The target is the Bro-N domain-containing protein from Bacteroidales.

Target sequence: MKRDIIKIEENAIRVTGCDVWMSEPELVELFGTTAGAVGSEIKSVLKEEALNAYEVCKCVRLAGGNSTDMYGMEVVIALAFRLNTYPAALLRRWLVRKATTPMRATPPIVIRYKVGCLN

Starting minibinder sequence: SRRRHLRILEELIEEAERSGASELTRKILRVIYRFLKRSVESGRSTRLARVFSPEFQRELRRRELAH

Modelled complex:
Amino acid sequence: MKRDIIKIEENAIRVTGCDVWMSEPELVELFGTTAGAVGSEIKSVLKEEALNAYEVCKCVRLAGGNSTDMYGMEVVIALAFRLNTYPAALLRRWLVRKATTPMRATPPIVIRYKVGCLN
Amino acid sequence: SRRRHLRILEELIEEAERSGASELTRKILRVIYRFLKRSVESGRSTRLARVFSPEFQRELRRRELAH
Repeated sequence: MKRDIIKIEENAIRVTGCDVWMSEPELVELFGTTAGAVGSEIKSVLKEEALNAYEVCKCVRLAGGNSTDMYGMEVVIALAFRLNTYPAALLRRWLVRKATTPMRATPPIVIRYKVGCLN
Repeated sequence: SRRRHLRILEELIEEAERSGASELTRKILRVIYRFLKRSVESGRSTRLARVFSPEFQRELRRRELAH
């Protein structure tokens, strides 16, 4: 299945794209906490923020016929601001930088070498 | 105020869309905006009150002063 994930490597945030979907065990690993804490906060996020579960949750079938729930970017960002772990603090700082840093697409600059002038 | 922060986020979202910012940046902005708008409209503190952490507020104020 194709999806993006967020990881922390050497105190740096790595994300593969904008279509983030993460399972509860992956969120436990990301935030460096317990399944109980993550599960409790996910329930609170879905309830308190009135997120549409059909938009931010999906059930994905695994090899072997079992299924797992996946949680979207909205849930991951909410967890970063709810959990009091060092990884959550790293993610919060990264999110703030991304949200507040001006981002201008550099215009494509095509620099052509003159070729064939000697031929 | 939080209403001022909402206006700053609206401007950031518009600029990001017009300048061709990455899809990741645009999605992050919209998610943060949704949470802030919901907090302002409800008038209540939620567990997401940490969205307005000192780090985030400092960065929003920095953007405001740059104008």

All structures and binding outcomes here are computed, not measured.

The first mutant is S19->W/L29->I. In the binder's helix 1, S19 hydrogen-bonds to the target backbone at M103 and A105, while L29 in helix 2 rests on target A99. The mutant ranks level with its parent, the starting design. W19 trades those bonds for packing against target T106 and P107, perhaps an even exchange, and I29 keeps the old contact. Only a mutant that ranks better replaces the parent.

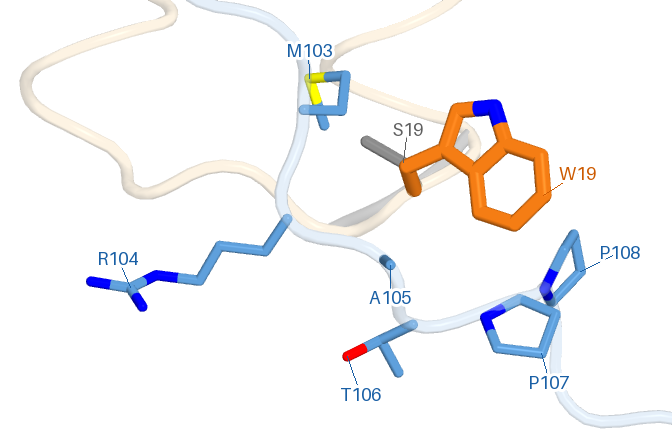
S19->W beside target M103, A105, T106 and P107, with the old side chain gray, the new one orange and target residues blue. The close-ups each come from a single predicted structure, whose polar contacts are dashed; the text follows the consensus of the predictions, so the two can differ.

T25->W/E59->S changes a helix 2 threonine that grazes target K98 and a helix 3 glutamate lying against target T100. It ranks worse. W25 packs against target K98 and A99, and S59 still meets T100. Binder R38 loses its backbone hydrogen bond to target E49, but so do mutants that hold their rank, leaving the cause unclear.

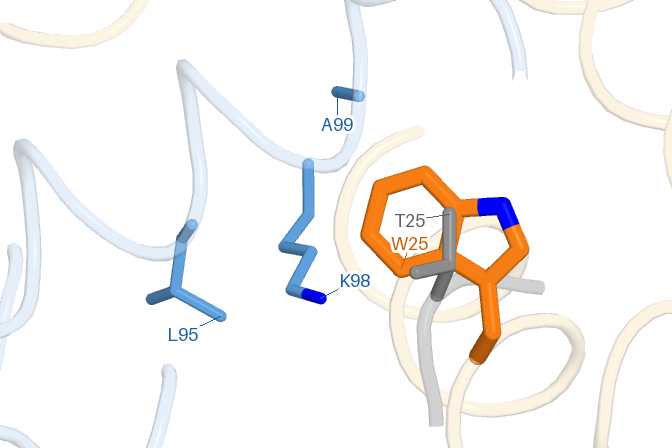
T25->W near target L95, K98 and A99.

In A21->W/L24->F/F35->Y/R47->Q, loop residue A21 starts near target M103. On helix 2, L24 touches target C18 and W94, and F35 touches target E49, E74 and A78; on helix 3, R47 forms a salt bridge with target E41. The combination ranks worse. The new rings all find contacts, but the pose shifts and the salt bridge disappears, which may outweigh the added packing.

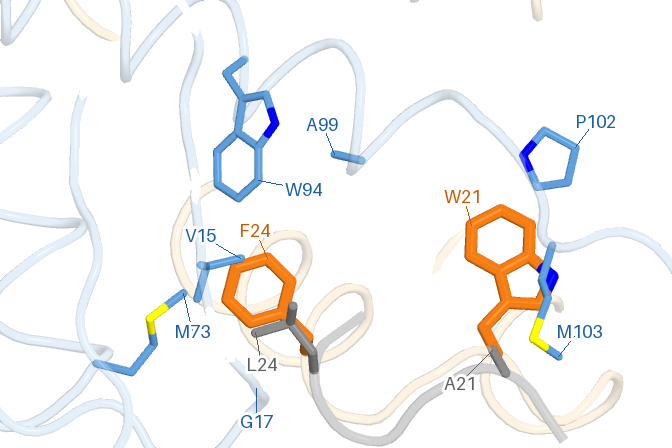
L24->F and A21->W among target V15, M73, W94, P102 and M103.

R38->N/T46->R replaces two hydrogen-bond partners of target E49, one in helix 2 and one in the following loop. The rank hardly moves. R46 finds no lasting contact, but N38 bonds to target E49 and the backbone of E48, probably compensating.

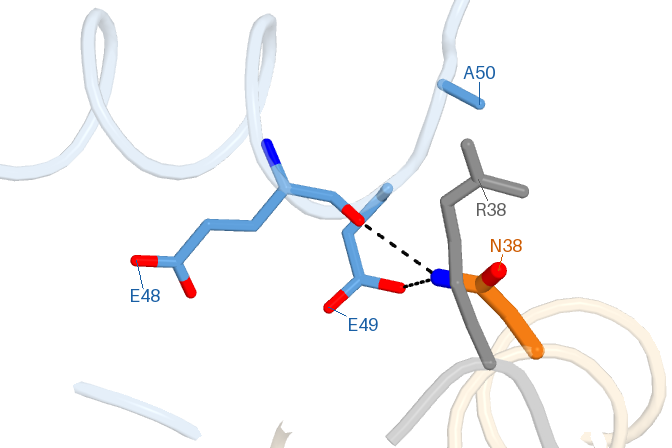
R38->N beside target E48, E49 and A50.

F35->L/L48->R/F56->W/E59->R alters F35 and helix 3's L48, which share target E49 and A78, plus F56 and E59, which share target T100. It ranks about the same. L35 retains target A78, and W56 adds target A99. That extra packing may offset the placement of R48 and R59 near the like charges of target R82 and R97.

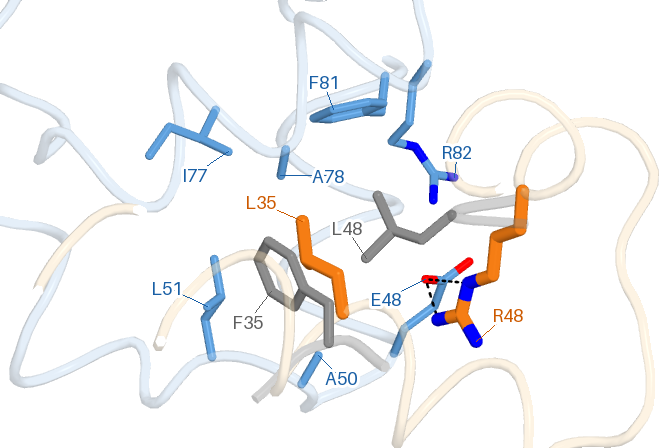
L48->R and F35->L near target A78, F81 and R82.

Next is I28->M/V31->N/E55->W/R63->N. In helix 2, I28 sits against target W94, L95 and K98, and V31 against target E74 and I77; the helix 3 pair only brush the target. This mutant ranks far worse, and its placement cannot be predicted reliably. Disturbed hydrophobic packing is a plausible cause, though no single mutation can be blamed.

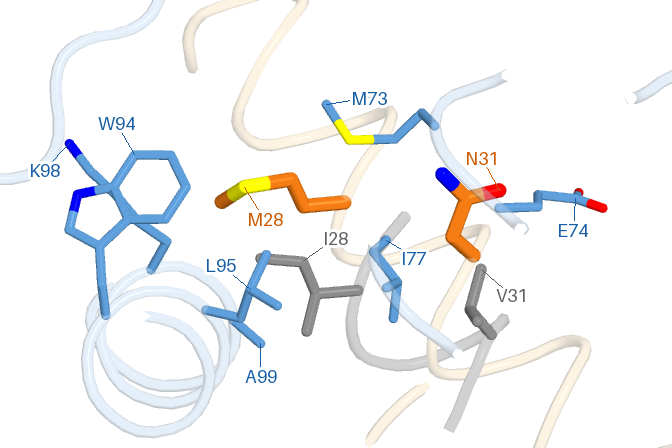
I28->M and V31->N with target E74, I77, W94, L95 and K98.

S19->Y/R63->I removes the serine bonded to target M103 and A105 and an arginine that skims target T100 and P102. The ranking is essentially unchanged. Y19 just reaches target P107 and I63 has no stable partner, suggesting that neither original side chain is essential.

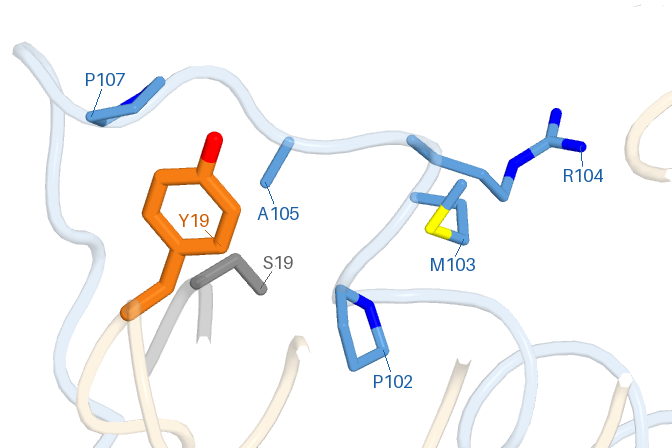
S19->Y near target M103, A105 and P107.

With S19->W/R38->N, both old residues bond to the target backbone, S19 at M103 and A105 and R38 at E49. The mutant ranks alongside the parent. W19 lies on target P107, and N38 now only grazes target E49, so those bonds appear dispensable.

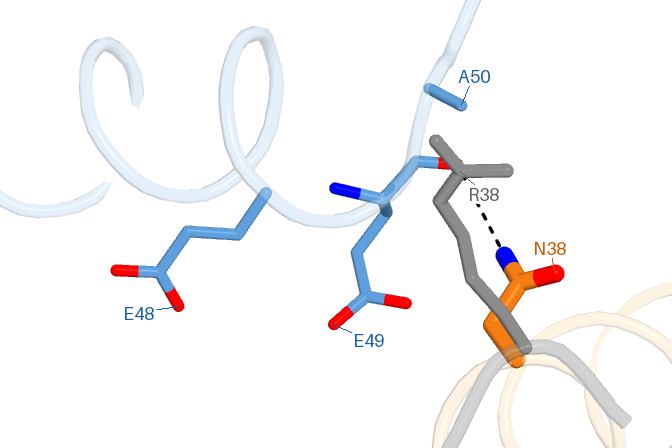
R38->N with target E48, E49 and A50.

K27->V/R50->I changes a helix 2 lysine resting on target M73 and a helix 3 arginine that touches target F81 and bonds to N84. It ranks much like the parent. V27 nearly loses target M73, while I50 keeps F81 without the hydrogen bond. Neither long, charged side chain seems necessary.

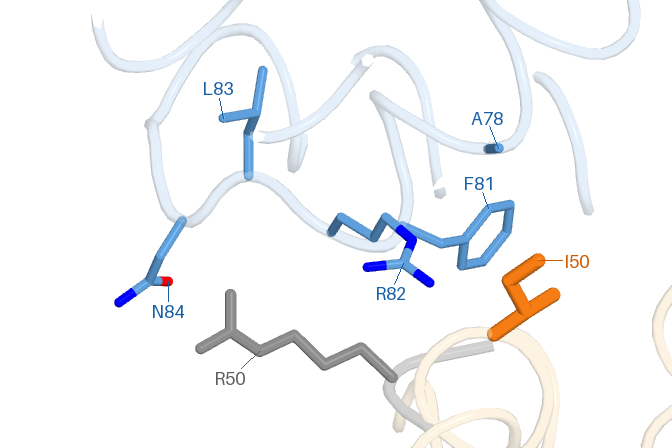
R50->I near target F81, R82 and N84.

I28->R/R47->H replaces the isoleucine on target W94, L95 and K98 and the arginine paired with target E41. The result ranks far worse, with no dependable pose from which to read contacts. Forcing a charge into a largely hydrophobic site is probably costly, and histidine is a poor salt-bridge substitute.

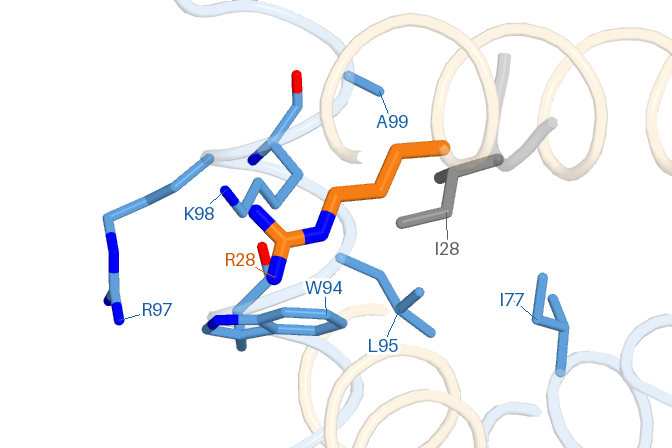
I28->R, laid onto the parent's pose, near target W94, L95 and K98.

V31->I/I32->L alters neighbors in helix 2, where V31 touches target E74 and I77 and I32 scarcely reaches target A99. This mutant ranks better and becomes the parent, so both mutations carry forward. I31 extends to target M73, L32 meets target F81, and binder L24 and I28 also gain M73. An extra carbon and a moved branch likely fill the hydrophobic surface more closely, though their separate effects are unknown.

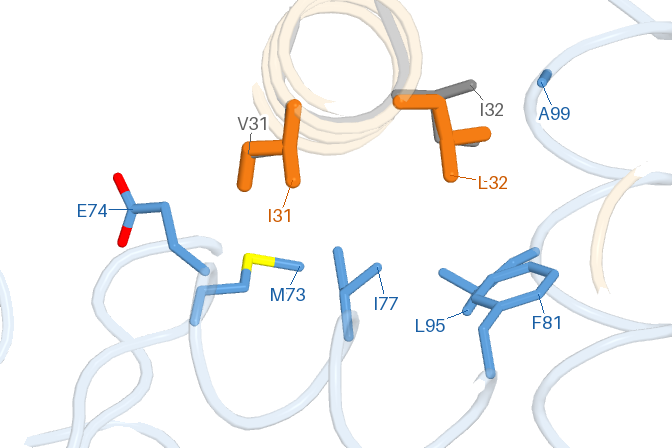
V31->I and I32->L among target M73, E74, I77 and F81.

A21->T/I28->L/L32->V/F56->Y involves A21 near target M103, I28 on target M73, W94, L95 and K98, L32 on target F81, and F56 on target V96 and T100. It ranks far worse than the new parent. The binder shifts: L28 exchanges target M73 for I77, V32 moves to target L95, and T21 and Y56 hold no steady contact. The salt bridge to target E41 also breaks. Side-chain shape seems to matter here as well as hydrophobicity.

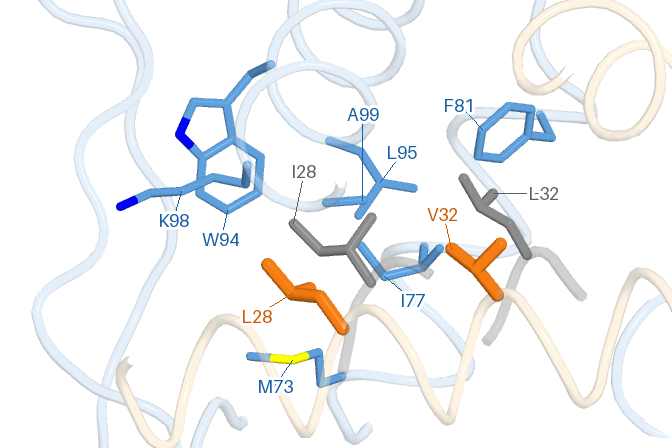
I28->L and L32->V among target M73, I77, F81 and L95.

In L12->F/E23->W/L29->V/R34->Y, helix 1's L12 starts on target T100. Along helix 2, E23 touches target C18, L29 touches target A99, and R34 meets target L51 and the A50 backbone. The mutant ranks worse. F12, V29 and Y34 keep those partners, but W23 largely leaves C18. Binder R47 also loses its salt bridge and F56 loses target V96, so the cost may be partly indirect.

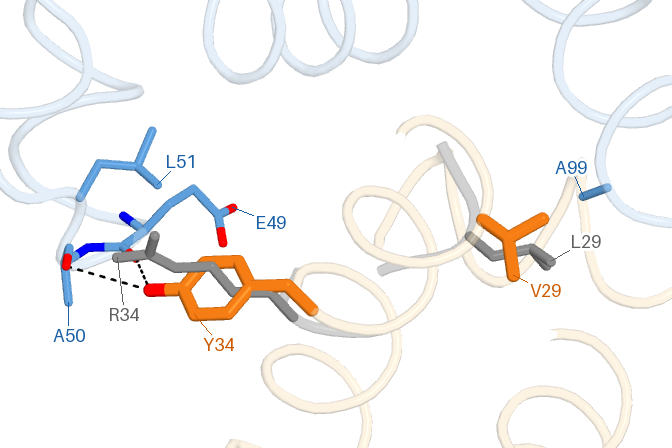
R34->Y and L29->V with target E49, A50, L51 and A99.

L29->I/F35->W/R38->H/F52->H changes L29 on target A99, F35 on target E49, E74, I77 and A78, R38 along target E48 to A50, and helix 3's F52 on target F81. A worse rank follows. I29 holds its contact, but W35 meets target L51 and A78, H38 keeps only target A50, and H52 disengages. Lost packing around target I77 and F81 is a likely reason.

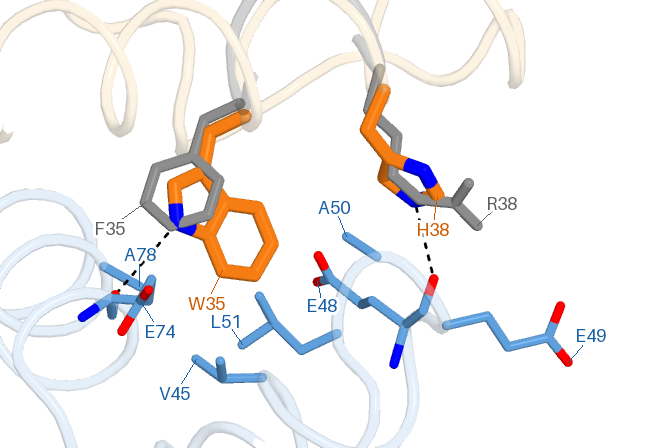
F35->W and R38->H near target E49, A50, L51 and A78.

A21->M/I28->Y/R47->K/E59->F replaces A21 near target M103, I28 in the patch around target W94, R47 at target E41, and E59 on target V96 and T100. It ranks far worse. Y28 touches only target I77 and L95, and K47 sits near target R82 with no offsetting salt bridge. New packing by M21 on target P102 and F59 on target M103 apparently cannot compensate.

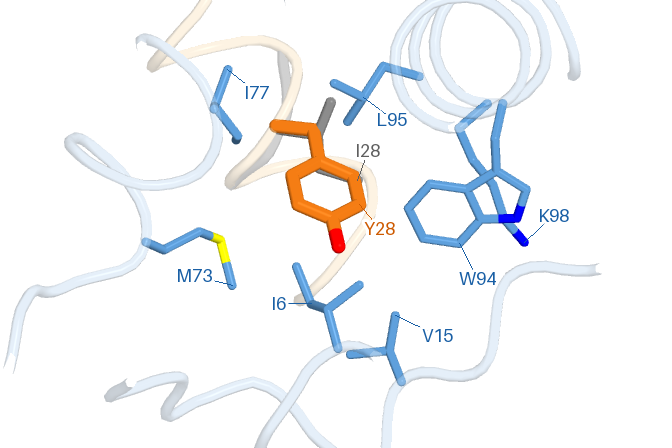
I28->Y among target M73, I77, W94 and L95.

S19->D/I28->Y/R38->A/R47->Y alters the same partners of target W94 and E41, along with S19, now only close to target M103 and A105, and R38 along target E48 to A50. This too ranks far worse. Y28 loses target M73, W94 and K98, Y47 cannot form the salt bridge, and binder L32 leaves target F81. The ring at position 28 may be too bulky for helix 2 to seat closely.

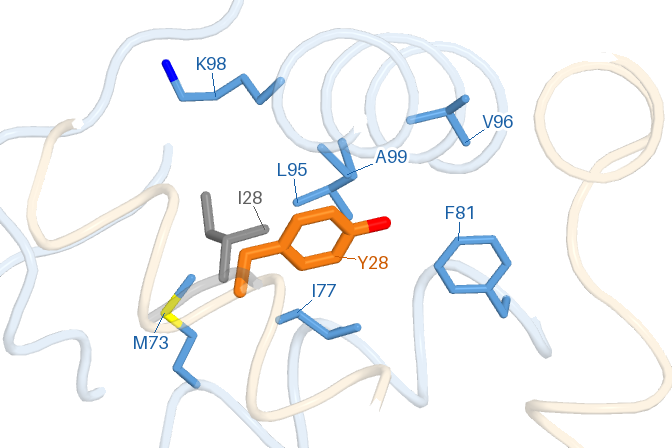
I28->Y near target I77, L95 and A99.

In S19->A/E23->Y/I31->Y/R47->H, S19 begins near target M103, E23 on target C18, I31 on target M73, E74 and I77, and R47 paired with target E41. The mutant ranks far worse. In a shifted pose, Y31 lies on target I77, A78 and F81, and H47 bonds to target R82 instead of E41. Crowding at position 31 and the missing salt bridge could both contribute.

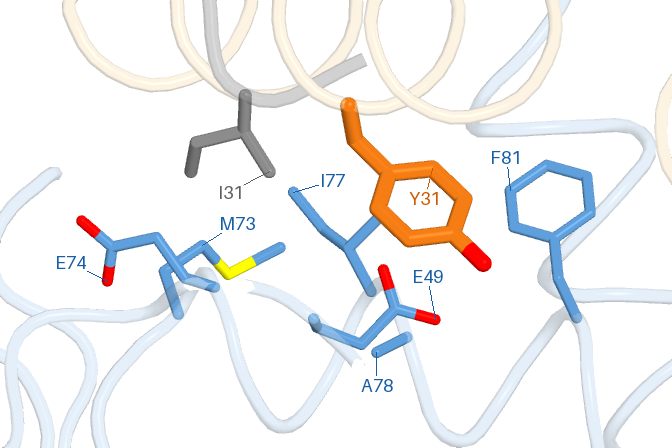
I31->Y among target M73, I77, A78 and F81.

A21->V/E23->V/I28->L/F52->Q changes A21 near target M103, E23 on target C18, I28 in the patch around target W94, and F52 on target F81. Against the parent it ranks far worse. Both valines pack against the old partners, but L28 again swaps target M73 for I77, Q52 loses contact, and the salt bridge goes. The repeat suggests that leucine's branching fits position 28 poorly, although it is never tested alone.

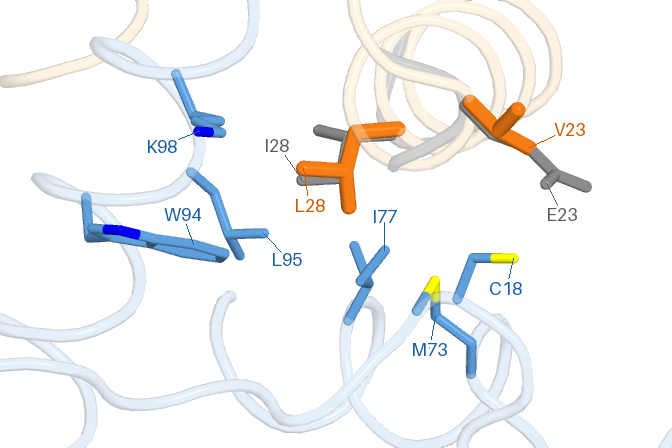
I28->L and E23->V with target C18, M73, I77 and W94.

S19->Y/A21->Y/L48->F/E59->V replaces two small residues that skim target M103, a leucine on target A78 and F81, and a glutamate on target V96 and T100. It ranks far better, and all four mutations are kept. Y19 packs against target R104, Y21 against target P102 and F48 against target F81, while V59 keeps the glutamate's partners. Added aromatic packing and an uncharged neighbor for target V96 may explain the gain, but no mutation is isolated, and Y19 earlier appears in a mutant of unchanged rank.

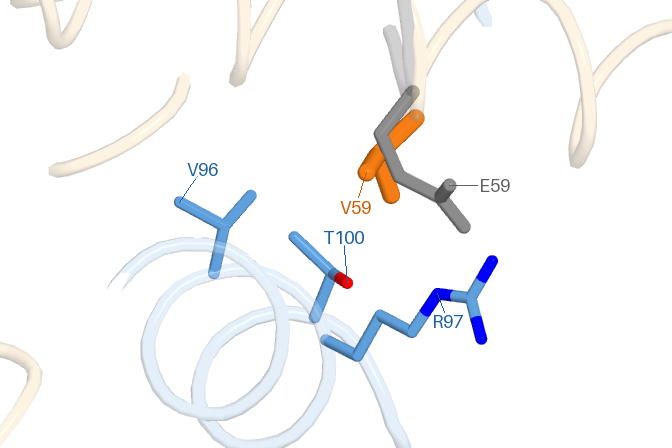
E59->V beside target V96, R97 and T100.

The best design overall carries S19->Y/A21->Y/V31->I/I32->L/L48->F/E59->V and ranks far better than the start, with a confidently predicted interface.

Final sequence: SRRRHLRILEELIEEAERYGYSELTRKILRILYRFLKRSVESGRSTRFARVFSPEFQRVLRRRELAH

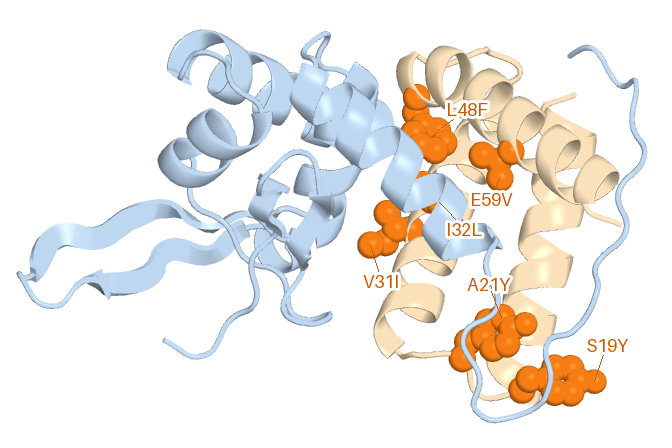
The whole final complex, with the target pale blue, the binder pale orange and side chains that differ from the start as orange spheres.

The predictions favor a binder whose helix 2 lays closely fitting aliphatic side chains across target M73, I77, F81, W94 and L95: isoleucine at 28 and 31, and leucine at 32. Around them, they favor phenylalanine at 35 against target A78 and at 48 and 52 against target F81, nonpolar residues at 56 and 59 by target T100, and arginine at 47 to pair with target E41. Tyrosines at 19 and 21 appear to suit the target loop from P102 to R104, while binder positions 27, 38, 46, 50 and 63 tolerate some change.

The changes to avoid are those that disturb this core. Every mutant with leucine, methionine, arginine or tyrosine at 28, or asparagine or tyrosine at 31, ranks far worse, and those with a polar residue at 52 or without the R47 salt bridge also lose rank. These mutations always come with others, so their individual costs are inferred, but predicted binding is best served by keeping helix 2 snug and the salt bridge intact.